Designing a nanobody against a phosphohistidine phosphatase

A tyrosine projects from a helix of the Alteromonadaceae phosphohistidine phosphatase, offering its broad aromatic ring to the nanobody studied here.

Target sequence: MYIFVMRHGEAAPSLQNDQQRPLNESGVAQAQQCGHWLESFSKRSKKPVSHAMVSPYLRTQQTFEHVSKITNIANVNENSDIVPNGNCQVMHYFIDQFAVKNNDLTGLLLVSHMPFVSYFIDEMCDIHTSKIFSTGTIVCLDYNVDESKGYIYDSFTPD

Starting nanobody: QVKLEESGGGLVQAGGSLRLSCAASERASRILVMAWFRQAPGAEREFVAVIAWETGTTYYADSVKGRFTISRDNAKVTVYLQMNNLKREDTAVYFCAVLLPGPRRSRGEYNLYWGQGTQVTVSS

This is the structural model for those sequences.
């Protein structure tokens, strides 16, 4: 199955509350480009993005909002385990149980943060790239649920 | 070695309730998740419920959703499974599992430790 690992779009600075930093105009444009890329990917692969897990931070919620206006994602859950300091082994285990018990799962989008997204692709693929995601970057994993392992299939970085 | 001490199993009539407990002999700060699995005779072990230890995030198998509740007590390092409206198909040995930090030992394997299991029997 495909797992899309996305860093939120560019966010405005905040001196008071990091969790409430909103997207700026560039971040909104990035999210829209990502929505179009995901829609195009879904059409080519004939596999829709059926599910999303979105970090509770405002910037990740807003990123998903703009993505979802362009490519419909029917099942969305907020997830506190994909915050910036989330544990990738916890999420790897959850996704394996989630994928086994959810036959309607054709594609999963995670909307998260650095450094989590970098550690997460390395965990899921058993590699050590230490990839740095710029804002709005999506990495697509081709994930084998039975082997609990994937590989980097494709990526997209918005302007 | 992590020790998992399960309790609360037994015989119950359909529509009844049971509460399973599983205490871990591990520091709470080392626990990543705790989970419940079950195995009916002649079947493979199947996932029931999981809780992320730090955040309290839960996930359930569809067959138990709305009837079972997983919870934790951090001070006692104990996970619970509240089972309501029990059905005959819930009859199984229920296993507690804990995921600890560490490298994966081989492809598809986690650093999981298992309890001995507790029998749950639902009579008609």
């Amino acid at each position: 199955m495909y797992i899309f690992v996305m860093r939120h779009g560019e966010a405005a600075p905040s001196l008071q509350n990091d969790q409430q930093r909103p997207l700026n105009e560039s971040g909104v444009a990035q999210a829209q480009q990502c929505g179009h890329w995901l829609e195009s990917f879904s059409k080519r692969s004939k596999k829709p993005v059926s599910h999303a897990m979105v970090s509770p931070y405002l910037r990740t919620q807003q990123t998903f909002e703009h993505v979802s206006k362009i490519t419909n994602i029917a099942n969305v859950n907020e997830n506190s385990d994909i915050v910036p300091n989330g544990n990738c082994q916890v999420m790897h285990y959850f996704i394996d149980q989630f994928a086994v018990k959810n036959n309607d799962l054709t594609g999963l989008l995670l909307v998260s943060h650095m450094p989590f997204v970098s550690y997460f692709i390395d965990e899921m693929c058993d590699i050590h790239t230490s990839k740095i995601f710029s804002t709005g970057t999506i990495v697509c994993l081709d994930y084998n649920v039975d082997e609990s392992k994937g590989y980097i299939y494709d990526s997209f970085t918005p302007d | 070695q992590v020790k998992l001490e399960e309790s609360g199993g037994g015989l119950v009539q359909a529509g009844g309730s049971l509460r399973l407990s599983c205490a871990a002999s591990e520091r709470a700060s080392r626990i990543l998740v705790m989970a419940w699995f079950r195995q009916a005779p002649g079947a493979e072990r199947e996932f029931v419920a999981v809780i992320a230890w730090e955040t309290g995030t839960t996930y359930y198998a569809d067959s138990v959703k709305g009837r079972f509740t997983i919870s934790r007590d951090n001070a006692k390092v104990t996970v619970y499974l509240q089972m309501n409206n029990l059905k005959r198909e819930d009859t199984a040995v229920y296993f507690c599992a804990v995921l600890l930090p560490g490298p994966r030992r081989s492809r598809g394997e986690y650093n999981l430790y298992w309890g001995q299991g507790t029998q749950v029997t639902v009579s008609s």

The effect of each mutation is inferred from computed structures, so neither structures nor outcomes are measured. Numbering is sequential along each chain and follows no antibody scheme.

That tyrosine is the target's Tyr93, and all three of the nanobody's binding loops, CDR1 to CDR3, touch it. With Val90 and Phe94 it forms a hydrophobic patch, bordered by polar residues including Asp81, Gln89, His92, Asp96 and Gln97. Each mutant is made from and compared with the current lead, meaning the best design so far, initially the starting nanobody.

Mutant 1. The binder's Tyr59 to His, in CDR2, has a strongly negative predicted effect. The tyrosine rests against the target's Gln97 and Phe98, whereas the mutant cannot be placed reliably on the target. Histidine is smaller and more polar, and may cover the Phe98 ring less well.

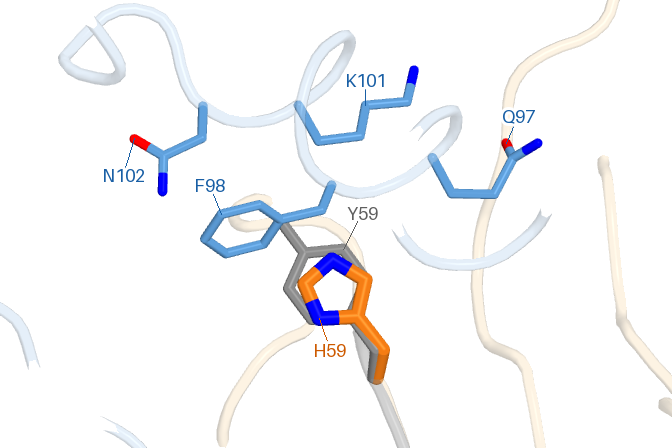
Binder Tyr59 (gray) to His (orange), overlaid on the current lead's pose, with target Gln97, Phe98, Lys101 and Asn102 in blue. Dashes in these pictures mark polar contacts in a single prediction; the description keeps to bonds found in a majority of the models.

Mutant 2. Val33 to Tyr, in CDR1, is predicted to diminish binding greatly. The valine nestles against the target's Val90 and Tyr93, and no convincing complex emerges once it is replaced. A large ring probably has too little room at this central spot.

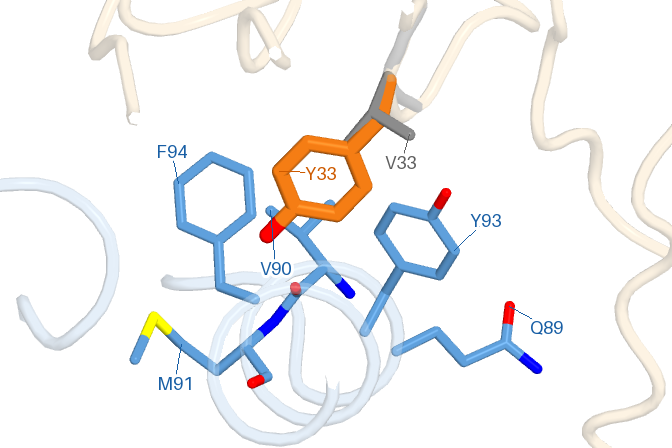
Binder Val33 to Tyr, superimposed on the current lead's pose, near target Val90, Tyr93 and Phe94.

Mutant 3. With Thr57 to Ile in CDR2, the nanobody badly underperforms in silico. Threonine both hydrogen-bonds to the target's Asp81 and touches Phe94. The mutant's position is uncertain, but isoleucine lacks the hydroxyl and would plausibly leave a hydrocarbon group facing the charged aspartate.

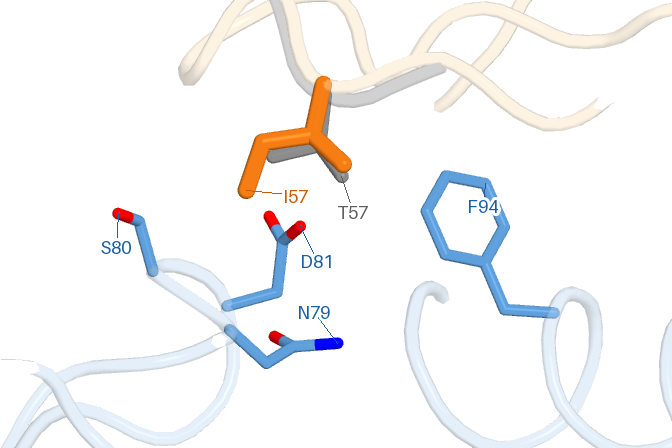
Binder Thr57 to Ile, laid over the current lead's pose, beside target Ser80, Asp81 and Phe94.

Mutant 4. Val33 to Ile is expected to give a weaker binder. This CDR1 side chain still meets the target's Val90 and Tyr93. Elsewhere, the binder's Tyr110 gains a hydrogen bond to the Tyr93 backbone, while its Thr55 loses touch with the target's Ser80. Even one extra carbon seems to shift how the nanobody sits.

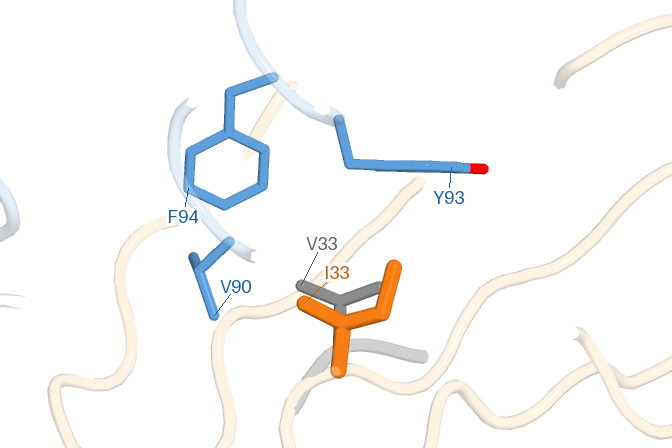
Binder Val33 to Ile, with target Val90, Tyr93 and Phe94.

Mutant 5. For Leu32 to Ile, in CDR1, the predicted effect is sharply negative. Leucine leans on the target's Val90, and its isomer yields no dependable complex. Since size and hydrophobicity hardly change, shape is the likely cause: isoleucine branches closer to the backbone.

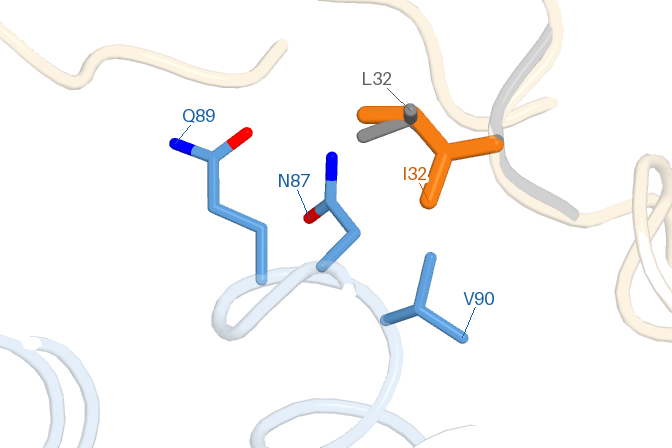
Binder Leu32 to Ile, overlaid on the current lead's pose, near target Asn87, Gln89 and Val90.

Mutant 6. Leu99 to Arg, in CDR3, is expected to make a much weaker binder. The leucine lies against the target's Tyr93, while the mutant finds no well-defined placement. Arginine would bring a charge to the hydrophobic patch, where shedding its surrounding water is probably costly.

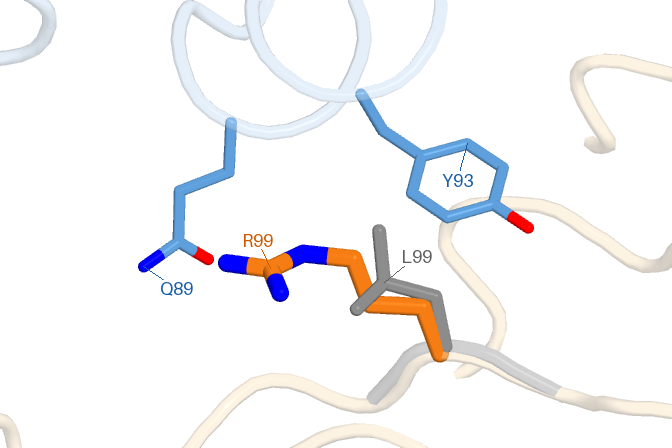
Binder Leu99 to Arg, superimposed on the current lead's pose, with target Gln89 and Tyr93.

Mutant 7. Val33 to Glu in CDR1 underperforms by a wide margin in silico. No reliable arrangement replaces valine's fit against the target's Val90 and Tyr93. A carboxylate is presumably ill suited to these neighbours, neither of which can balance its charge.

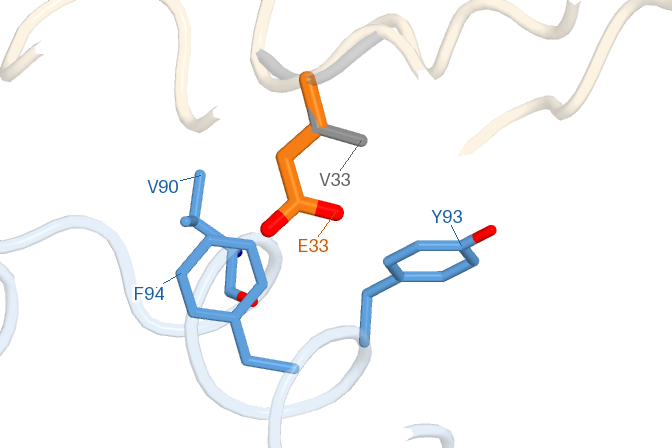
Binder Val33 to Glu, laid over the current lead's pose, among target Val90, Tyr93 and Phe94.

Mutant 8. Arg104 to Asn, in CDR3, is predicted to diminish binding severely. Arginine lies along the target's His92 and hydrogen-bonds both to it and to the backbone of Ser148. The mutant's contacts are uncertain, but asparagine is probably too short to span these partners.

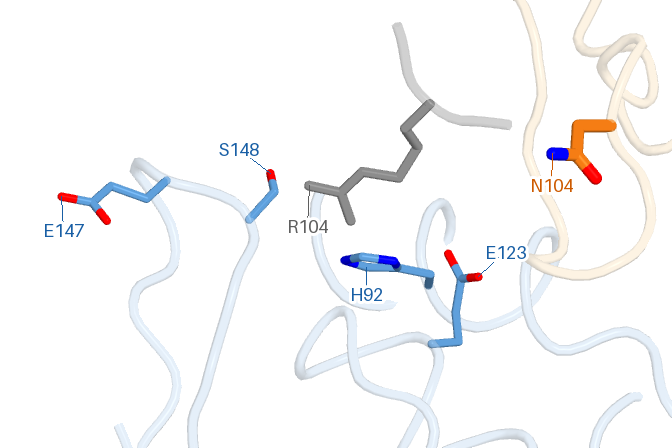
Binder Arg104 to Asn, overlaid on the current lead's pose, with target His92, Glu123, Glu147 and Ser148.

Mutant 9. The predicted effect of Gly102 to Leu, also in CDR3, is large and negative. Glycine's backbone hydrogen-bonds to the target's Gln89, and with leucine the complex is poorly defined. The loop may need glycine's unusual backbone freedom, or simply lack space for a side chain.

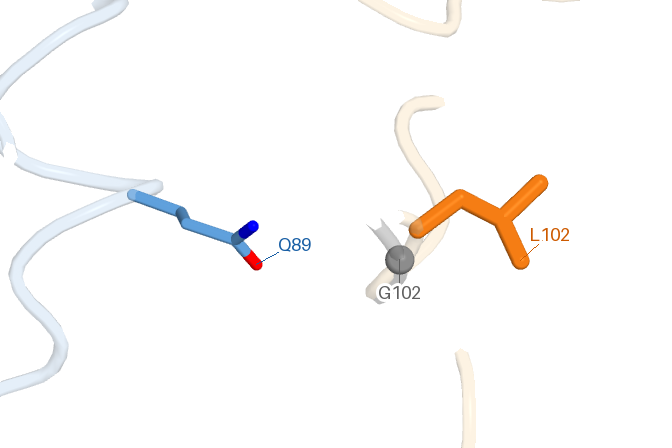
Binder Gly102 to Leu, beside target Gln89.

Mutant 10. Val50 to Leu, in CDR2, is predicted to boost binding. Leucine keeps valine's contacts with the target's Tyr93 and Phe94 and also reaches Gln97, while the binder's Tyr59 now touches Phe94. The longer side chain appears to fill spare room without changing the nonpolar chemistry. This mutant becomes the current lead.

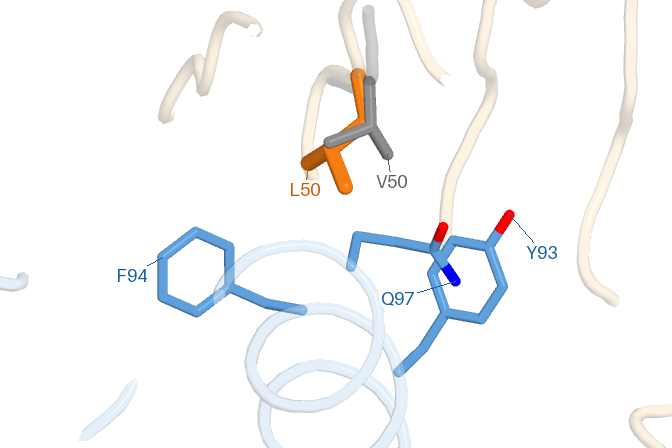
Binder Val50 to Leu, with target Tyr93, Phe94 and Gln97.

Mutant 11. Tyr110 to Phe, in CDR3, heavily underperforms the current lead in silico. The tyrosine sits against the target's Tyr93 and Asp96 and hydrogen-bonds to Asp96 and the His92 backbone. Phenylalanine lacks only the hydroxyl, yet gives no trustworthy complex, suggesting that hydrogen bonding matters here.

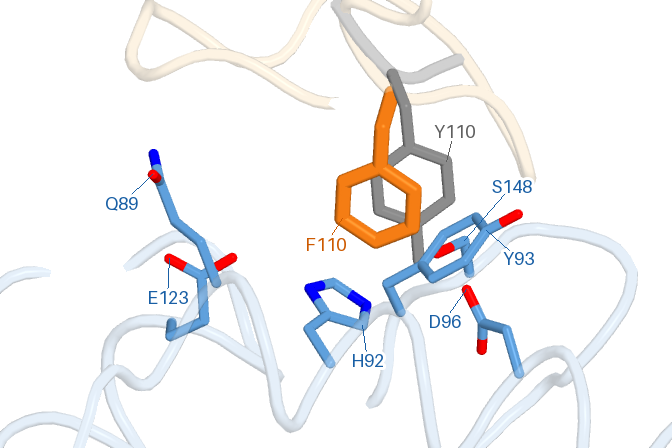
Binder Tyr110 to Phe, near target His92, Tyr93 and Asp96.

Mutant 12. Leu50 to Val together with Tyr110 to Arg is expected to yield a far weaker binder. Valine no longer reaches the target's Gln97, arginine makes no lasting contact in place of tyrosine's, and the binder's Thr55 loses its packing against the target's Asp81. Undoing the earlier gain and removing the ring may both contribute. The current lead keeps Leu50.

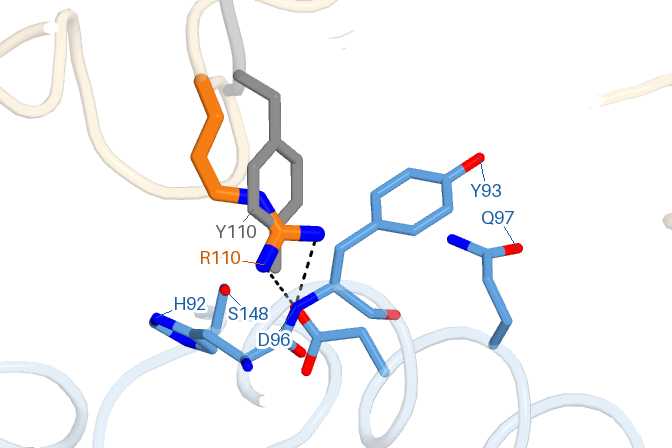
Binder Tyr110 to Arg, with target His92, Tyr93, Asp96 and Gln97.

Mutant 13. Tyr110 to His has a positive predicted effect. Histidine gives up the hydrogen bond to the backbone of the target's His92, but stays bonded to Asp96 and rests against His92 and Tyr93. Taken with phenylalanine and arginine, this suggests that the position favors a ring that can also hydrogen-bond. His110 joins Leu50 in the current lead.

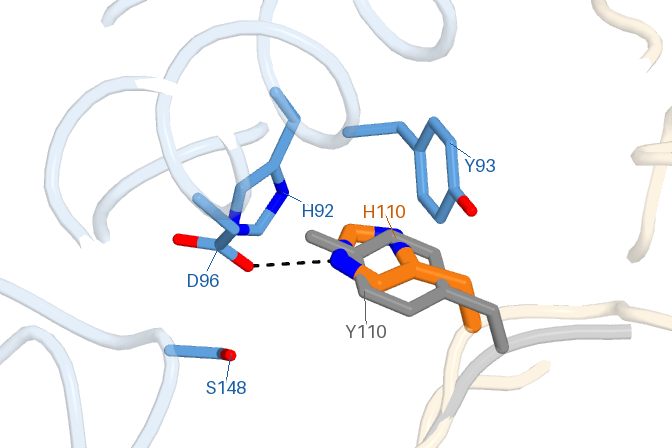
Binder Tyr110 to His, among target His92, Tyr93, Asp96 and Ser148.

Mutant 14. Val33 to Tyr, now in the updated nanobody, is predicted to diminish binding drastically. Valine still contacts the target's Val90 and Tyr93, and tyrosine again leaves the placement unresolved. The mutations at binder positions 50 and 110 have apparently opened no room here.

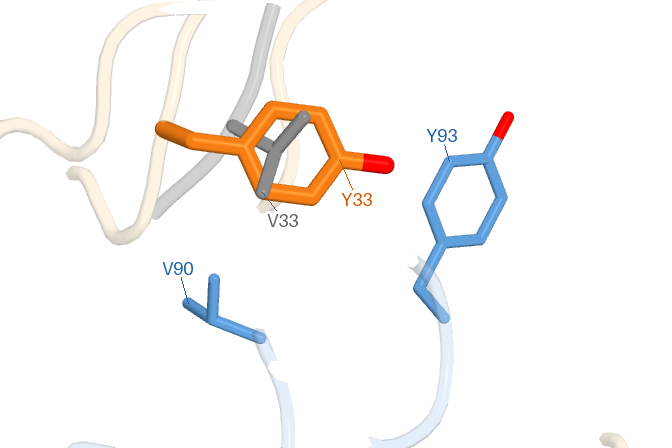
Binder Val33 to Tyr, next to target Val90 and Tyr93.

Mutant 15. Combining Leu32 to Phe in CDR1 with Arg105 to Gln in CDR3 has a strongly negative predicted effect. Phenylalanine retains leucine's contacts with the target's Gln89 and Val90 and adds Asn87, while neither residue at binder position 105 steadily touches the target. The contacts do not explain the loss, and neither mutation can be singled out.

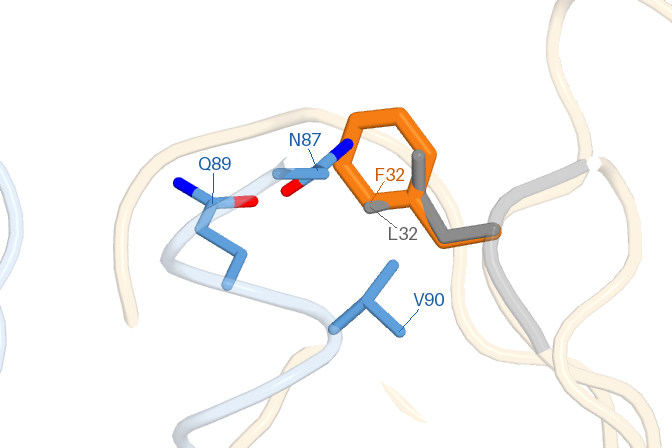
Binder Leu32 to Phe, with target Asn87, Gln89 and Val90.

Mutant 16. With Tyr59 to Leu in CDR2 and Leu112 to Ile in CDR3, the nanobody is expected to be a much stronger binder. Leu59 keeps tyrosine's contacts with the target's Phe94, Gln97 and Phe98 and adds Lys101, while Ile112 touches Tyr93 as leucine does. The binder's framework residue Asp62 gains a salt bridge to Lys101, and its Thr57 regains contact with Phe94. Leucine may fit the phenylalanine rings more snugly, but the two mutations' contributions cannot be separated. Both pass into the current lead.

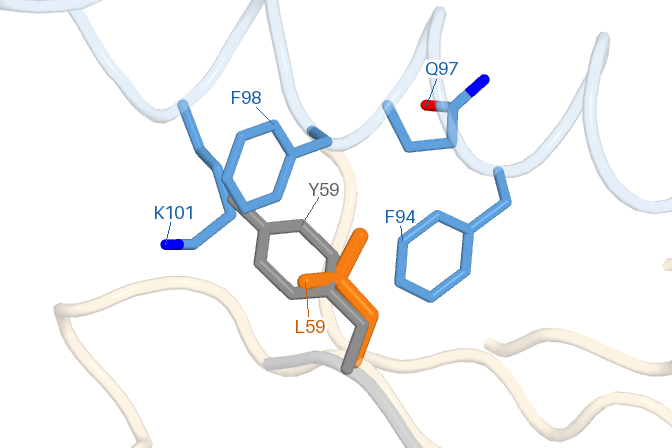
Binder Tyr59 to Leu, near target Phe94, Gln97, Phe98 and Lys101.

Mutant 17. For Ile112 to Pro, in CDR3, the predicted effect is roughly neutral. Proline only grazes the target's Tyr93, against which isoleucine rests. The binder's Leu59 and Asp62 lose their contacts with the target's Lys101, while its Arg104 gains a salt bridge to the target's Glu123. These shifts may offset one another, and the current lead keeps Ile112.

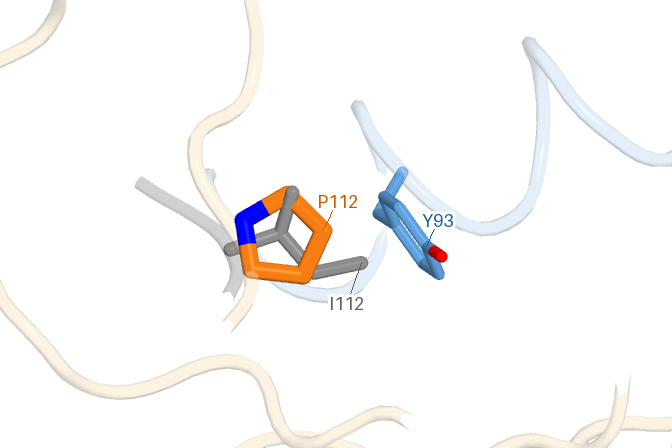
Binder Ile112 to Pro, beside target Tyr93.

The best design overall is mutant 16, carrying Val50 to Leu, Tyr59 to Leu, Tyr110 to His and Leu112 to Ile. It far outperforms the starting nanobody in silico, and its interface is predicted with confidence.

Final nanobody: QVKLEESGGGLVQAGGSLRLSCAASERASRILVMAWFRQAPGAEREFVALIAWETGTTLYADSVKGRFTISRDNAKVTVYLQMNNLKREDTAVYFCAVLLPGPRRSRGEHNIYWGQGTQVTVSS

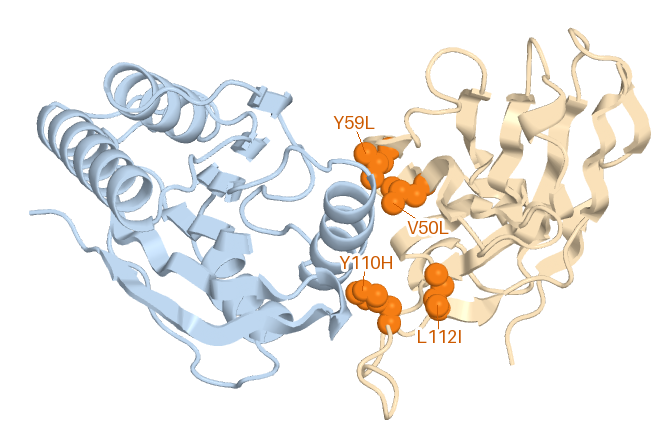
The final complex, with the target pale blue, the binder pale orange and the side chains that differ from the start as orange spheres.

Against this target, the predictions favor closely fitted aliphatic side chains over Val90, Tyr93 and Phe94. On the binder, that means valine at position 33 and leucine at 32, 50 and 99. Leucine at 59, reaching the target's Phe98 and Lys101, is favored in combination with isoleucine at 112, although 112 also tolerates proline.

Around that patch, the predictions favor specific polar partners: the binder's Thr57 for the target's Asp81, Gly102 for Gln89, and the long Arg104 for the backbone of Ser148. Binder position 110 does best with a ring that can hydrogen-bond to the target's Asp96, with histidine ahead of tyrosine.

The predictions argue against added bulk at binder positions 33 and 102, charge at 33 and 99, isoleucine at 32, histidine at 59, and the loss of hydrogen-bonding groups at 57 and 110. They favor a binder that matches the hydrophobic centre in shape while keeping its hydrogen bonds to the aspartates on the rim.